Designing a nanobody against a DUF6205 family protein

An arginine on a strand, with a second arginine right beside it, marks this site on a DUF6205 family protein from Micromonospora. Nearby, a helix presents small nonpolar side chains. The binder is a nanobody, numbered sequentially along its chain. Every structure and binding effect described here, however believable, comes from calculation and not from measurement.

Target sequence, possibly one domain of the protein: MGYDTRVTGAILISPPIPYAVLAGSRFLGWPYRRFVDKDCVLRVVEQVPEGGDGSLVRRVADAIVPAVQGPYSAHRLVDDVQDVLRIYGAERTFTGRLTCLGEEAGDIWRLEIHEGQAVRVEPRLVWPDGTEGLTP

Starting nanobody: EVQLVESGGGQVETGGSLRLSCQASGSDFSKWDMAWFRQRPGKEREFVATISPDGSGTTYGSSVKGRFTISRDNAKSTVYLQMNSLKPEDTAVYYCYADGGNSDSWGQGTQVTVSS

Predicted complex (target, then binder):
């Protein structure tokens, strides 16, 4: 059994990416792609254009989300999010974070976006008196 | 049920220009996101440019930004790709793509060859 991580949250994309940019992308999940070989996917939503007749739906990707609901091997998560930023990130803003909880106690980290880079950030344990760590 | 037919491909020397056209058939062209993709020899198909239904929103792949311009004429159901400052690495089959929300369509492709 491999080491699993539960990943939650979303990294929001502004402006959203039109689906036409993403046709055939390896970062599309079900139903747009049968097999997902990435640790994150783009969340595709349907928009009804303002001022339209409401019968036409426009597809856009508005977020980077975990590839799997529930625990999975997410060992490439940072690299895969970085690839999304590199490929699709020009003239776009990415906000929010992914929160990662591994199997071992204390294995808690975030994937954050700092100056266009996907980075792993770990929490620090700080007591009310300012001391840190788990030293007995 | 949308059919897309590309034209305007051919051979050109490095530094030259070409204009690709894509004629769409179908009733709702003005409501579609339109795009160009290309497939270079031995490579996967890659995004080149997209244009929103009203023409106001464009996005370009990083390797073509500043050199290529996508445009559309909704009265003629046509999307264009103006390719300037062409390089040998732009050699590819270029495909027109339409996203109609509930379905999508690809053209047959047109060959662009840039010689050194």
């Amino acid at each position: 059994m491999g080491y699993d991580t539960r990943v939650t949250g979303a990294i929001l994309i502004s402006p959203p990416i039109p689906y036409a940019v993403l046709a055939g992308s390896r970062f599309l999940g079900w139903p747009y792609r049968r097999f997902v070989d990435k640790d994150c996917v783009l969340r595709v939503v349907e928009q009804v254009p303002e001022g339209g007749d409401g019968s036409l739906v426009r597809r856009v990707a508005d977020a980077i989300v975990p590839a799997v609901q529930g625990p999975y091997s997410a060992h490439r998560l940072v690299d895969d999010v970085q690839d999304v930023l590199r490929i699709y990130g020009a003239e776009r803003t990415f906000t929010g974070r992914l929160t990662c909880l591994g199997e071992e106690a204390g294995d808690i980290w975030r994937l954050e976006i700092h100056e266009g880079q996907a980075v792993r950030v770990e929490p620090r344990l700080v007591w009310p008196d300012g001391t840190e760590g788990l030293t007995p | 049920e949308v059919q897309l037919v590309e034209s305007g491909g051919g051979q050109v020397e490095t530094g030259g220009s070409l204009r690709l056209s894509c004629q769409a058939s179908g009733s709702d062209f003005s409501k579609w996101d339109m795009a160009w993709f290309r497939q270079r020899p031995g490579k996967e198909r890659e995004f080149v440019a997209t244009i929103s239904p009203d023409g106001s929103g464009t996005t370009y792949g990083s390797s073509v930004k500043g050199r290529f311009t996508i445009s559309r004429d909704n009265a003629k159901s046509t999307v264009y790709l103006q390719m300037n400052s062409l390089k040998p690495e732009d050699t590819a089959v270029y495909y027109c793509y339409a996203d109609g929300g509930n379905s999508d369509s690809w053209g047959q492709g047109t060959q662009v060859t840039v010689s050194s």

At the start, the target's Arg58 and Arg59 form salt bridges with the binder's Asp33 and Asp99, respectively. The binder's Phe37, Phe47, Thr50, Tyr97 and Trp106 cover the target helix at Ala20, Val21 and Ala23. Each trial alters the working design, the best so far, and is compared with it.

What happens when the binder's Asp99, in CDR3, changes to Gly?

Prediction: the variant scores far below the working design. The salt bridge to the target's Arg59 disappears, and glycine, having no side chain, makes no lasting contact in its place.

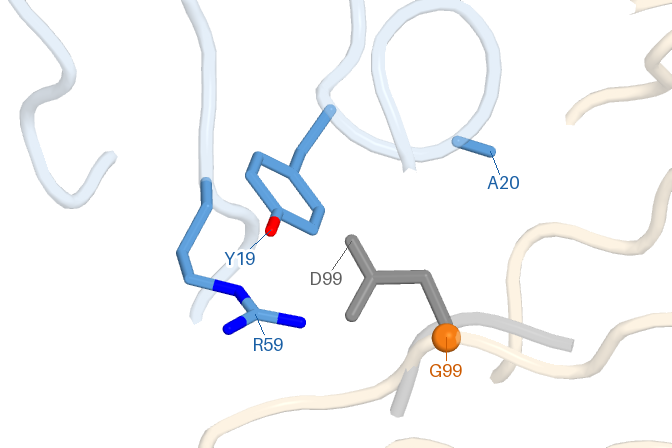
Asp99 to Gly near the target's Tyr19, Ala20 and Arg59, with the old side chain in gray, the new in orange and target residues in blue. Only one of the repeated predictions is pictured each time, with dashes for its possible hydrogen bonds; the text counts only contacts that most of the models share.

How does the binder fare with Asp99 to Gln?

Prediction: the calculation strongly disfavors it. Glutamine can form hydrogen bonds but has no charge to pair with the target's Arg59, and the complex cannot be modelled with confidence.

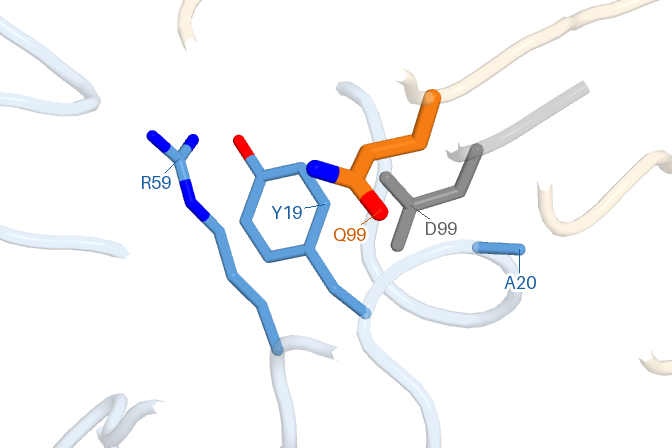
Asp99 to Gln, with the target's Tyr19, Ala20 and Arg59.

What about Asp99 to Asn in the binder?

Prediction: the modelled interaction gets much weaker, and no reliable pose emerges. Asparagine has nearly the shape of aspartate, which suggests that the negative charge is what the target's Arg59 needs.

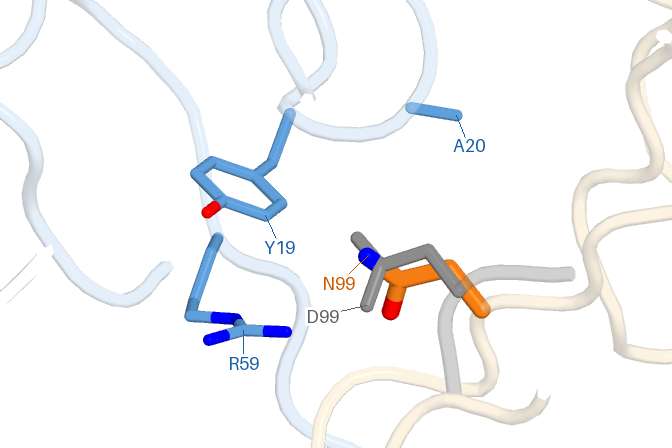
Asp99 to Asn beside the target's Tyr19, Ala20 and Arg59.

What follows from pairing Pro53 to Trp in the binder's CDR2 with Gly101 to Glu in CDR3?

Prediction: the pair scores far below the working design. Pro53 only grazes the target's Arg58, while Gly101 hydrogen-bonds to Arg59 through its backbone. The variant's placement is uncertain, so neither new side chain has contacts to interpret, and either could be responsible.

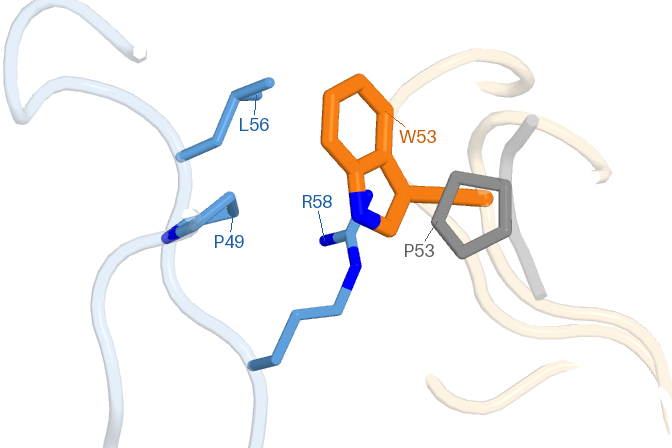
Pro53 to Trp, with the target's Pro49, Leu56 and Arg58.

How do Asp33 to Val in the binder's CDR1 and Asp104 to Tyr in CDR3 act together?

Prediction: they are expected to weaken binding greatly. Asp33 pairs with the target's Arg58, and Asp104 lies at the fringe of Tyr19 and Arg59. No dependable pose remains. Removing two acids near the arginines is a plausible cause, though their shares cannot be separated.

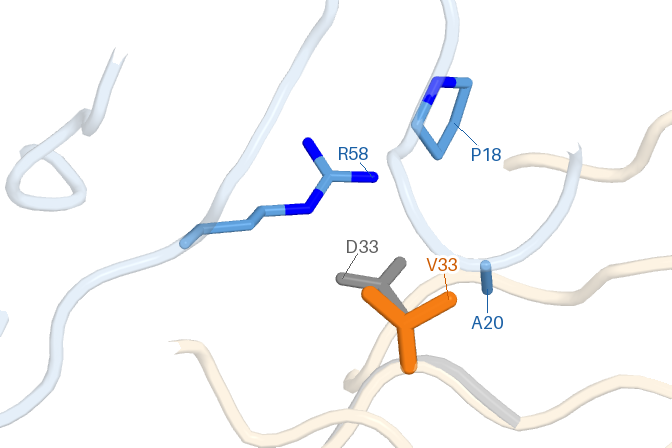
Asp33 to Val laid onto the earlier design's pose, with the target's Pro18, Ala20 and Arg58.

What is the effect of Lys31 to Arg in the binder's CDR1, combined with Pro53 to Gly?

Prediction: the calculation disfavors the combination. Arg31 rests on the target's Leu56 as lysine does, and Gly53, like proline, only brushes Arg58. Elsewhere, the binder's Thr50 loses contact with the target's Val21. Glycine may loosen CDR2, but neither substitution is tested alone.

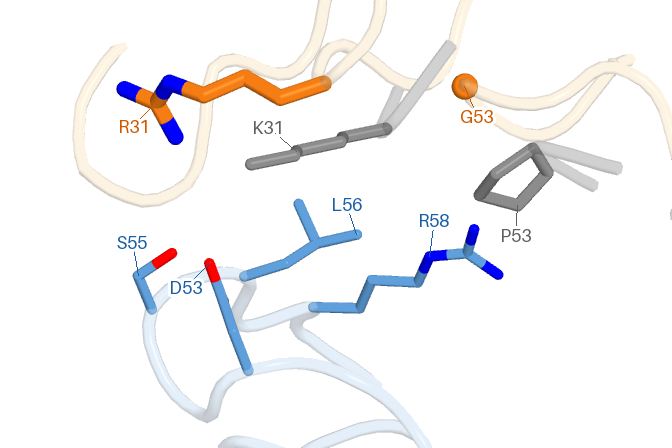
Lys31 to Arg and Pro53 to Gly, with the target's Asp53, Ser55, Leu56 and Arg58.

Where does Asp99 to Glu leave the binder?

Prediction: it scores below the working design, though less severely than the uncharged replacements. Glutamate keeps the salt bridge to the target's Arg59 and adds packing against Tyr19 and Ala20. Those contacts do not explain the decline; perhaps the longer side chain fits the space less comfortably.

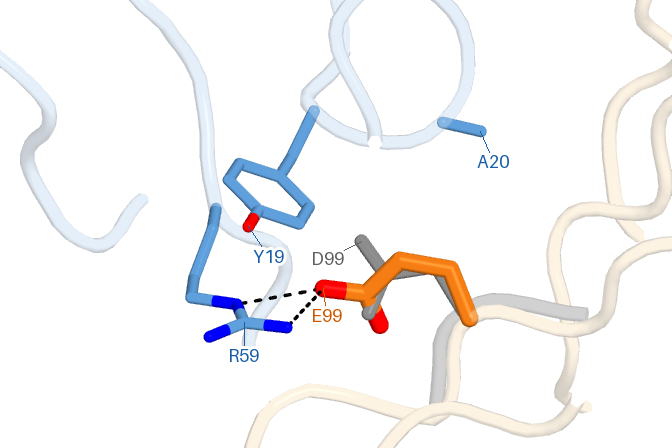
Asp99 to Glu among the target's Tyr19, Ala20 and Arg59.

And if the binder takes Asp99 to Phe?

Prediction: the modelled interaction gets far weaker, with no trustworthy pose. A bulky neutral ring cannot replace the salt bridge to the target's Arg59. Taken together, the variants here suggest that charge matters most and that a short side chain delivers it best.

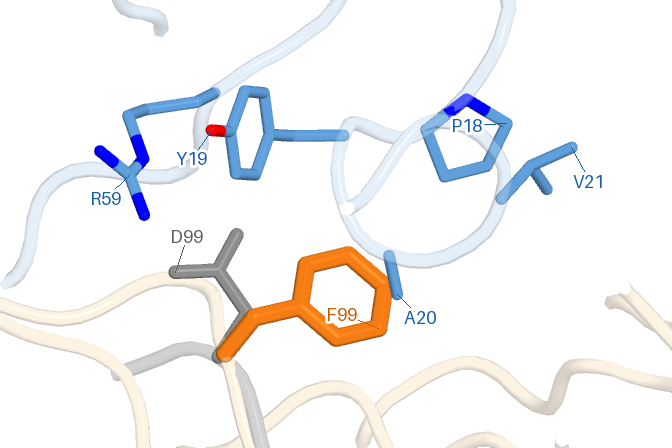
Asp99 to Phe laid onto the earlier design's pose, with the target's Pro18, Tyr19, Ala20, Val21 and Arg59.

What does Asp33 to Trp do in the binder's CDR1?

Prediction: it is expected to weaken binding sharply. Tryptophan lies against the target's Pro18 and Arg58, but the salt bridge to Arg58 is gone. An aromatic ring can pack well against arginine, yet here that seems a poor exchange for an opposite charge.

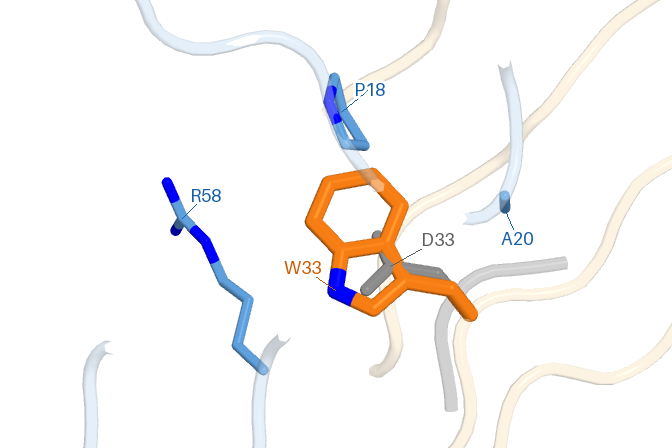
Asp33 to Trp, with the target's Pro18, Ala20 and Arg58.

How does the binder respond to Asp33 to Tyr together with Ser52 to Gln in CDR2?

Prediction: the calculation strongly disfavors this variant. Ser52 makes only glancing contact with the target's Arg58, whereas Asp33 forms a salt bridge with it. The new complex has no reliable arrangement. Loss of the acid would fit the tryptophan result, although Gln52 may contribute.

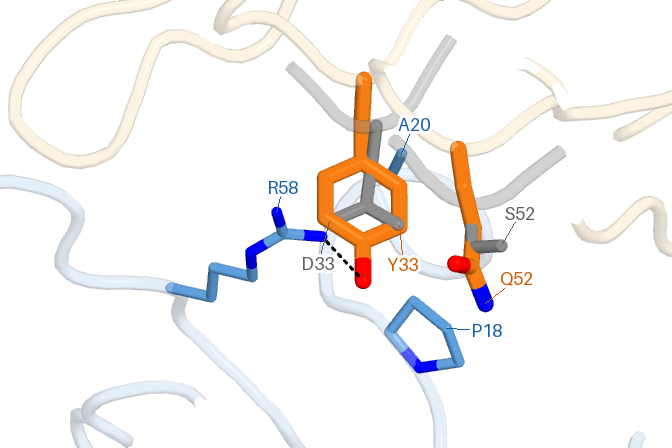
Asp33 to Tyr and Ser52 to Gln near the target's Pro18, Ala20 and Arg58.

What comes of Gly100 to Leu in the binder's CDR3?

Prediction: it scores above the working design and is carried forward. Gly100 just reaches the target's Val57, and leucine makes no persistent target contact. The gains appear further along the loop, where the binder's Ser103 forms a backbone hydrogen bond with the target's Arg59 and Asp104 forms a salt bridge to it. Leucine allows fewer backbone shapes than glycine, so it may steady CDR3 in a useful conformation.

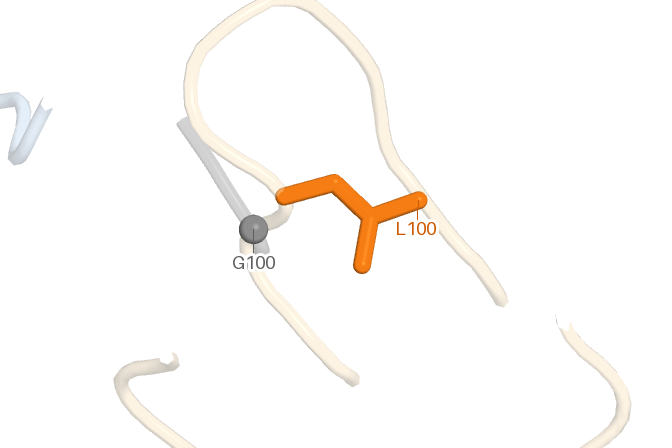
Gly100 to Leu, with no target residue near enough to be drawn.

What happens with Thr50 to Ile in the binder's CDR2 and Gly101 to Asp in CDR3?

Prediction: the modelled interaction gets much weaker. Ile50 extends threonine's contact with the target's Val21 to Pro18 and Ala20, and the binder's Asn102 gains a hydrogen bond to the target's Glu46 and contact with Arg59. However, Asp101 merely skims the target's Leu56, and both position 101 and Ser103 lose their backbone hydrogen bonds to Arg59. A rearranged CDR3 may outweigh the added contacts, but neither substitution can be singled out.

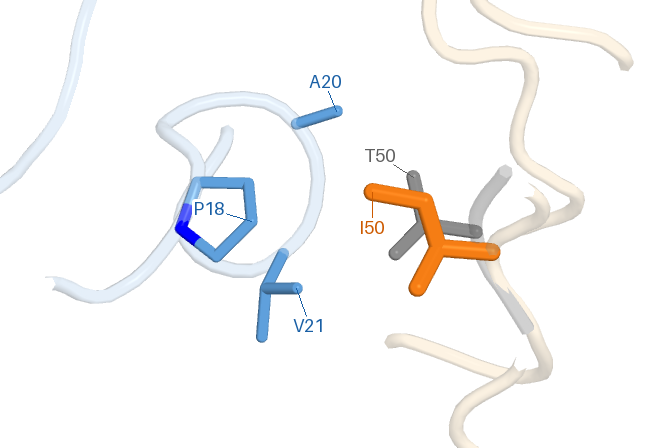
Thr50 to Ile, with the target's Pro18, Ala20 and Val21.

What happens with Thr59 to Leu in the binder's CDR2 and Gly101 to Leu in CDR3?

Prediction: the pair is expected to strengthen binding, and both substitutions join the working design. The binder's Thr59 hardly meets the target's Arg92, whereas Leu59 settles against Pro18. Leu101 preserves the backbone hydrogen bond to the target's Arg59 and adds packing against Val57 and Arg58. Leucine plausibly suits the proline ring, the valine and the hydrocarbon stem of the arginine, though the credit cannot be divided between the two positions.

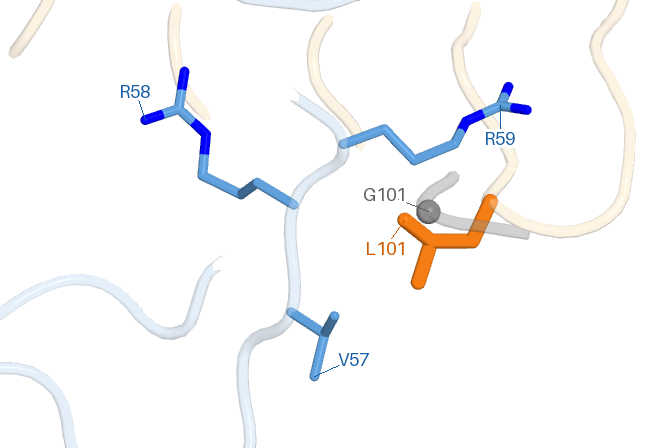
Gly101 to Leu, with the target's Val57, Arg58 and Arg59.

How does the binder fare with Asp33 to Ala and Leu59 to Thr?

Prediction: the variant scores far below the working design, and its pose is uncertain. These substitutions remove the acid facing the target's Arg58 and the leucine covering Pro18. Earlier designs hold a pose with threonine at that position, which makes Ala33 the likelier cause, although this trial does not isolate it.

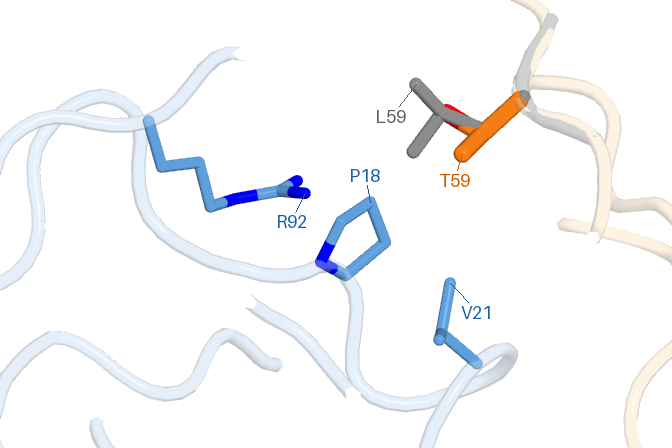
Leu59 to Thr laid onto the earlier design's pose, with the target's Pro18, Val21 and Arg92.

What is the effect of Asp104 to Trp in the binder's CDR3?

Prediction: the calculation strongly disfavors it and cannot place the binder reliably. In the current working design, Asp104 only lightly touches the target's Tyr19 and Arg59, its earlier salt bridge no longer evident. So little contact does not account for so large an effect.

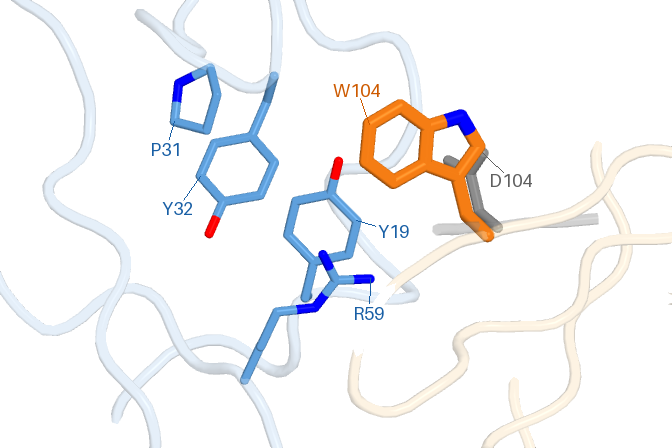
Asp104 to Trp, with the target's Tyr19, Pro31, Tyr32 and Arg59.

What about Asp104 to Val in the binder?

Prediction: the modelled interaction gets far weaker, again without a credible pose. Valine is much smaller than tryptophan, so bulk alone is an unlikely explanation. Both remove a negative charge near the target's Arg59, and the aspartate may also help shape CDR3.

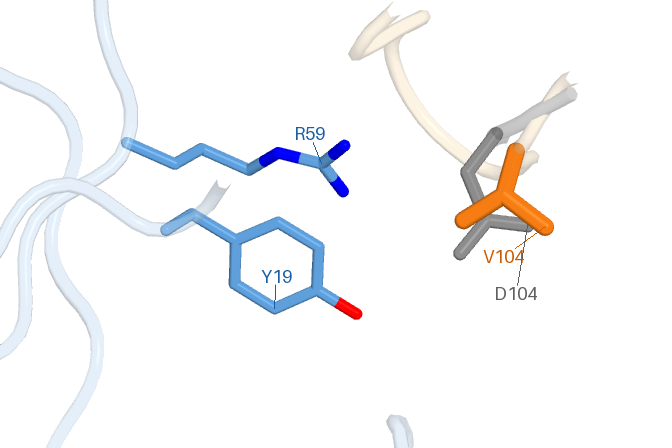
Asp104 to Val beside the target's Tyr19 and Arg59.

The best design overall carries Thr59 to Leu, Gly100 to Leu and Gly101 to Leu. It scores far above the starting nanobody, and its interface is modelled with confidence.

Final nanobody: EVQLVESGGGQVETGGSLRLSCQASGSDFSKWDMAWFRQRPGKEREFVATISPDGSGTLYGSSVKGRFTISRDNAKSTVYLQMNSLKPEDTAVYYCYADLLNSDSWGQGTQVTVSS

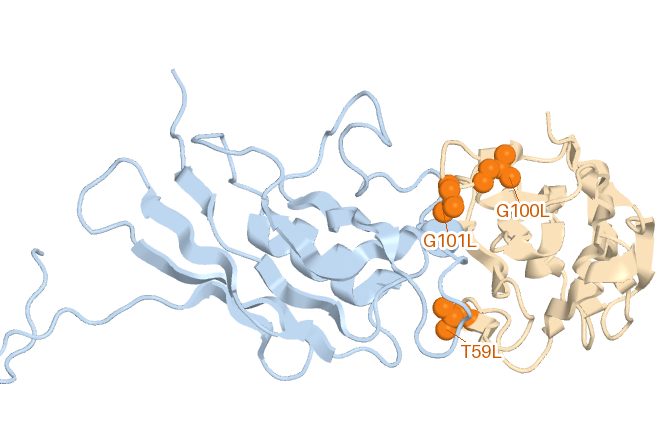
The whole final complex, with the target in pale blue, the binder in pale orange and side chains that differ from the start as orange spheres.

For this target, the predictions favor short acidic side chains facing the two arginines: the binder's Asp33 at Arg58 and Asp99 at Arg59. They also favor keeping the binder's Asp104 nearby, despite its light contact. Neutral replacements at these positions are heavily disfavored, and even glutamate at 99 falls short.

Around those charges, the calculation favors leucine at binder position 100, probably for loop shape, and the leucine pair at 59 and 101, which covers the target's Pro18, Val57 and Arg58. The favored design retains backbone hydrogen bonds from its Leu101 and Ser103 to the target's Arg59. Its Phe37, Phe47, Thr50, Tyr97 and Trp106 cover the target helix, its Lys31 and Pro53 rest on the target's Leu56, and its Glu44 and Lys65 pair with the target's Arg26 and Glu91, though none of these is tested alone. The predictions argue against gaining extra packing at the cost of the salt bridges or backbone hydrogen bonds that hold the two arginines.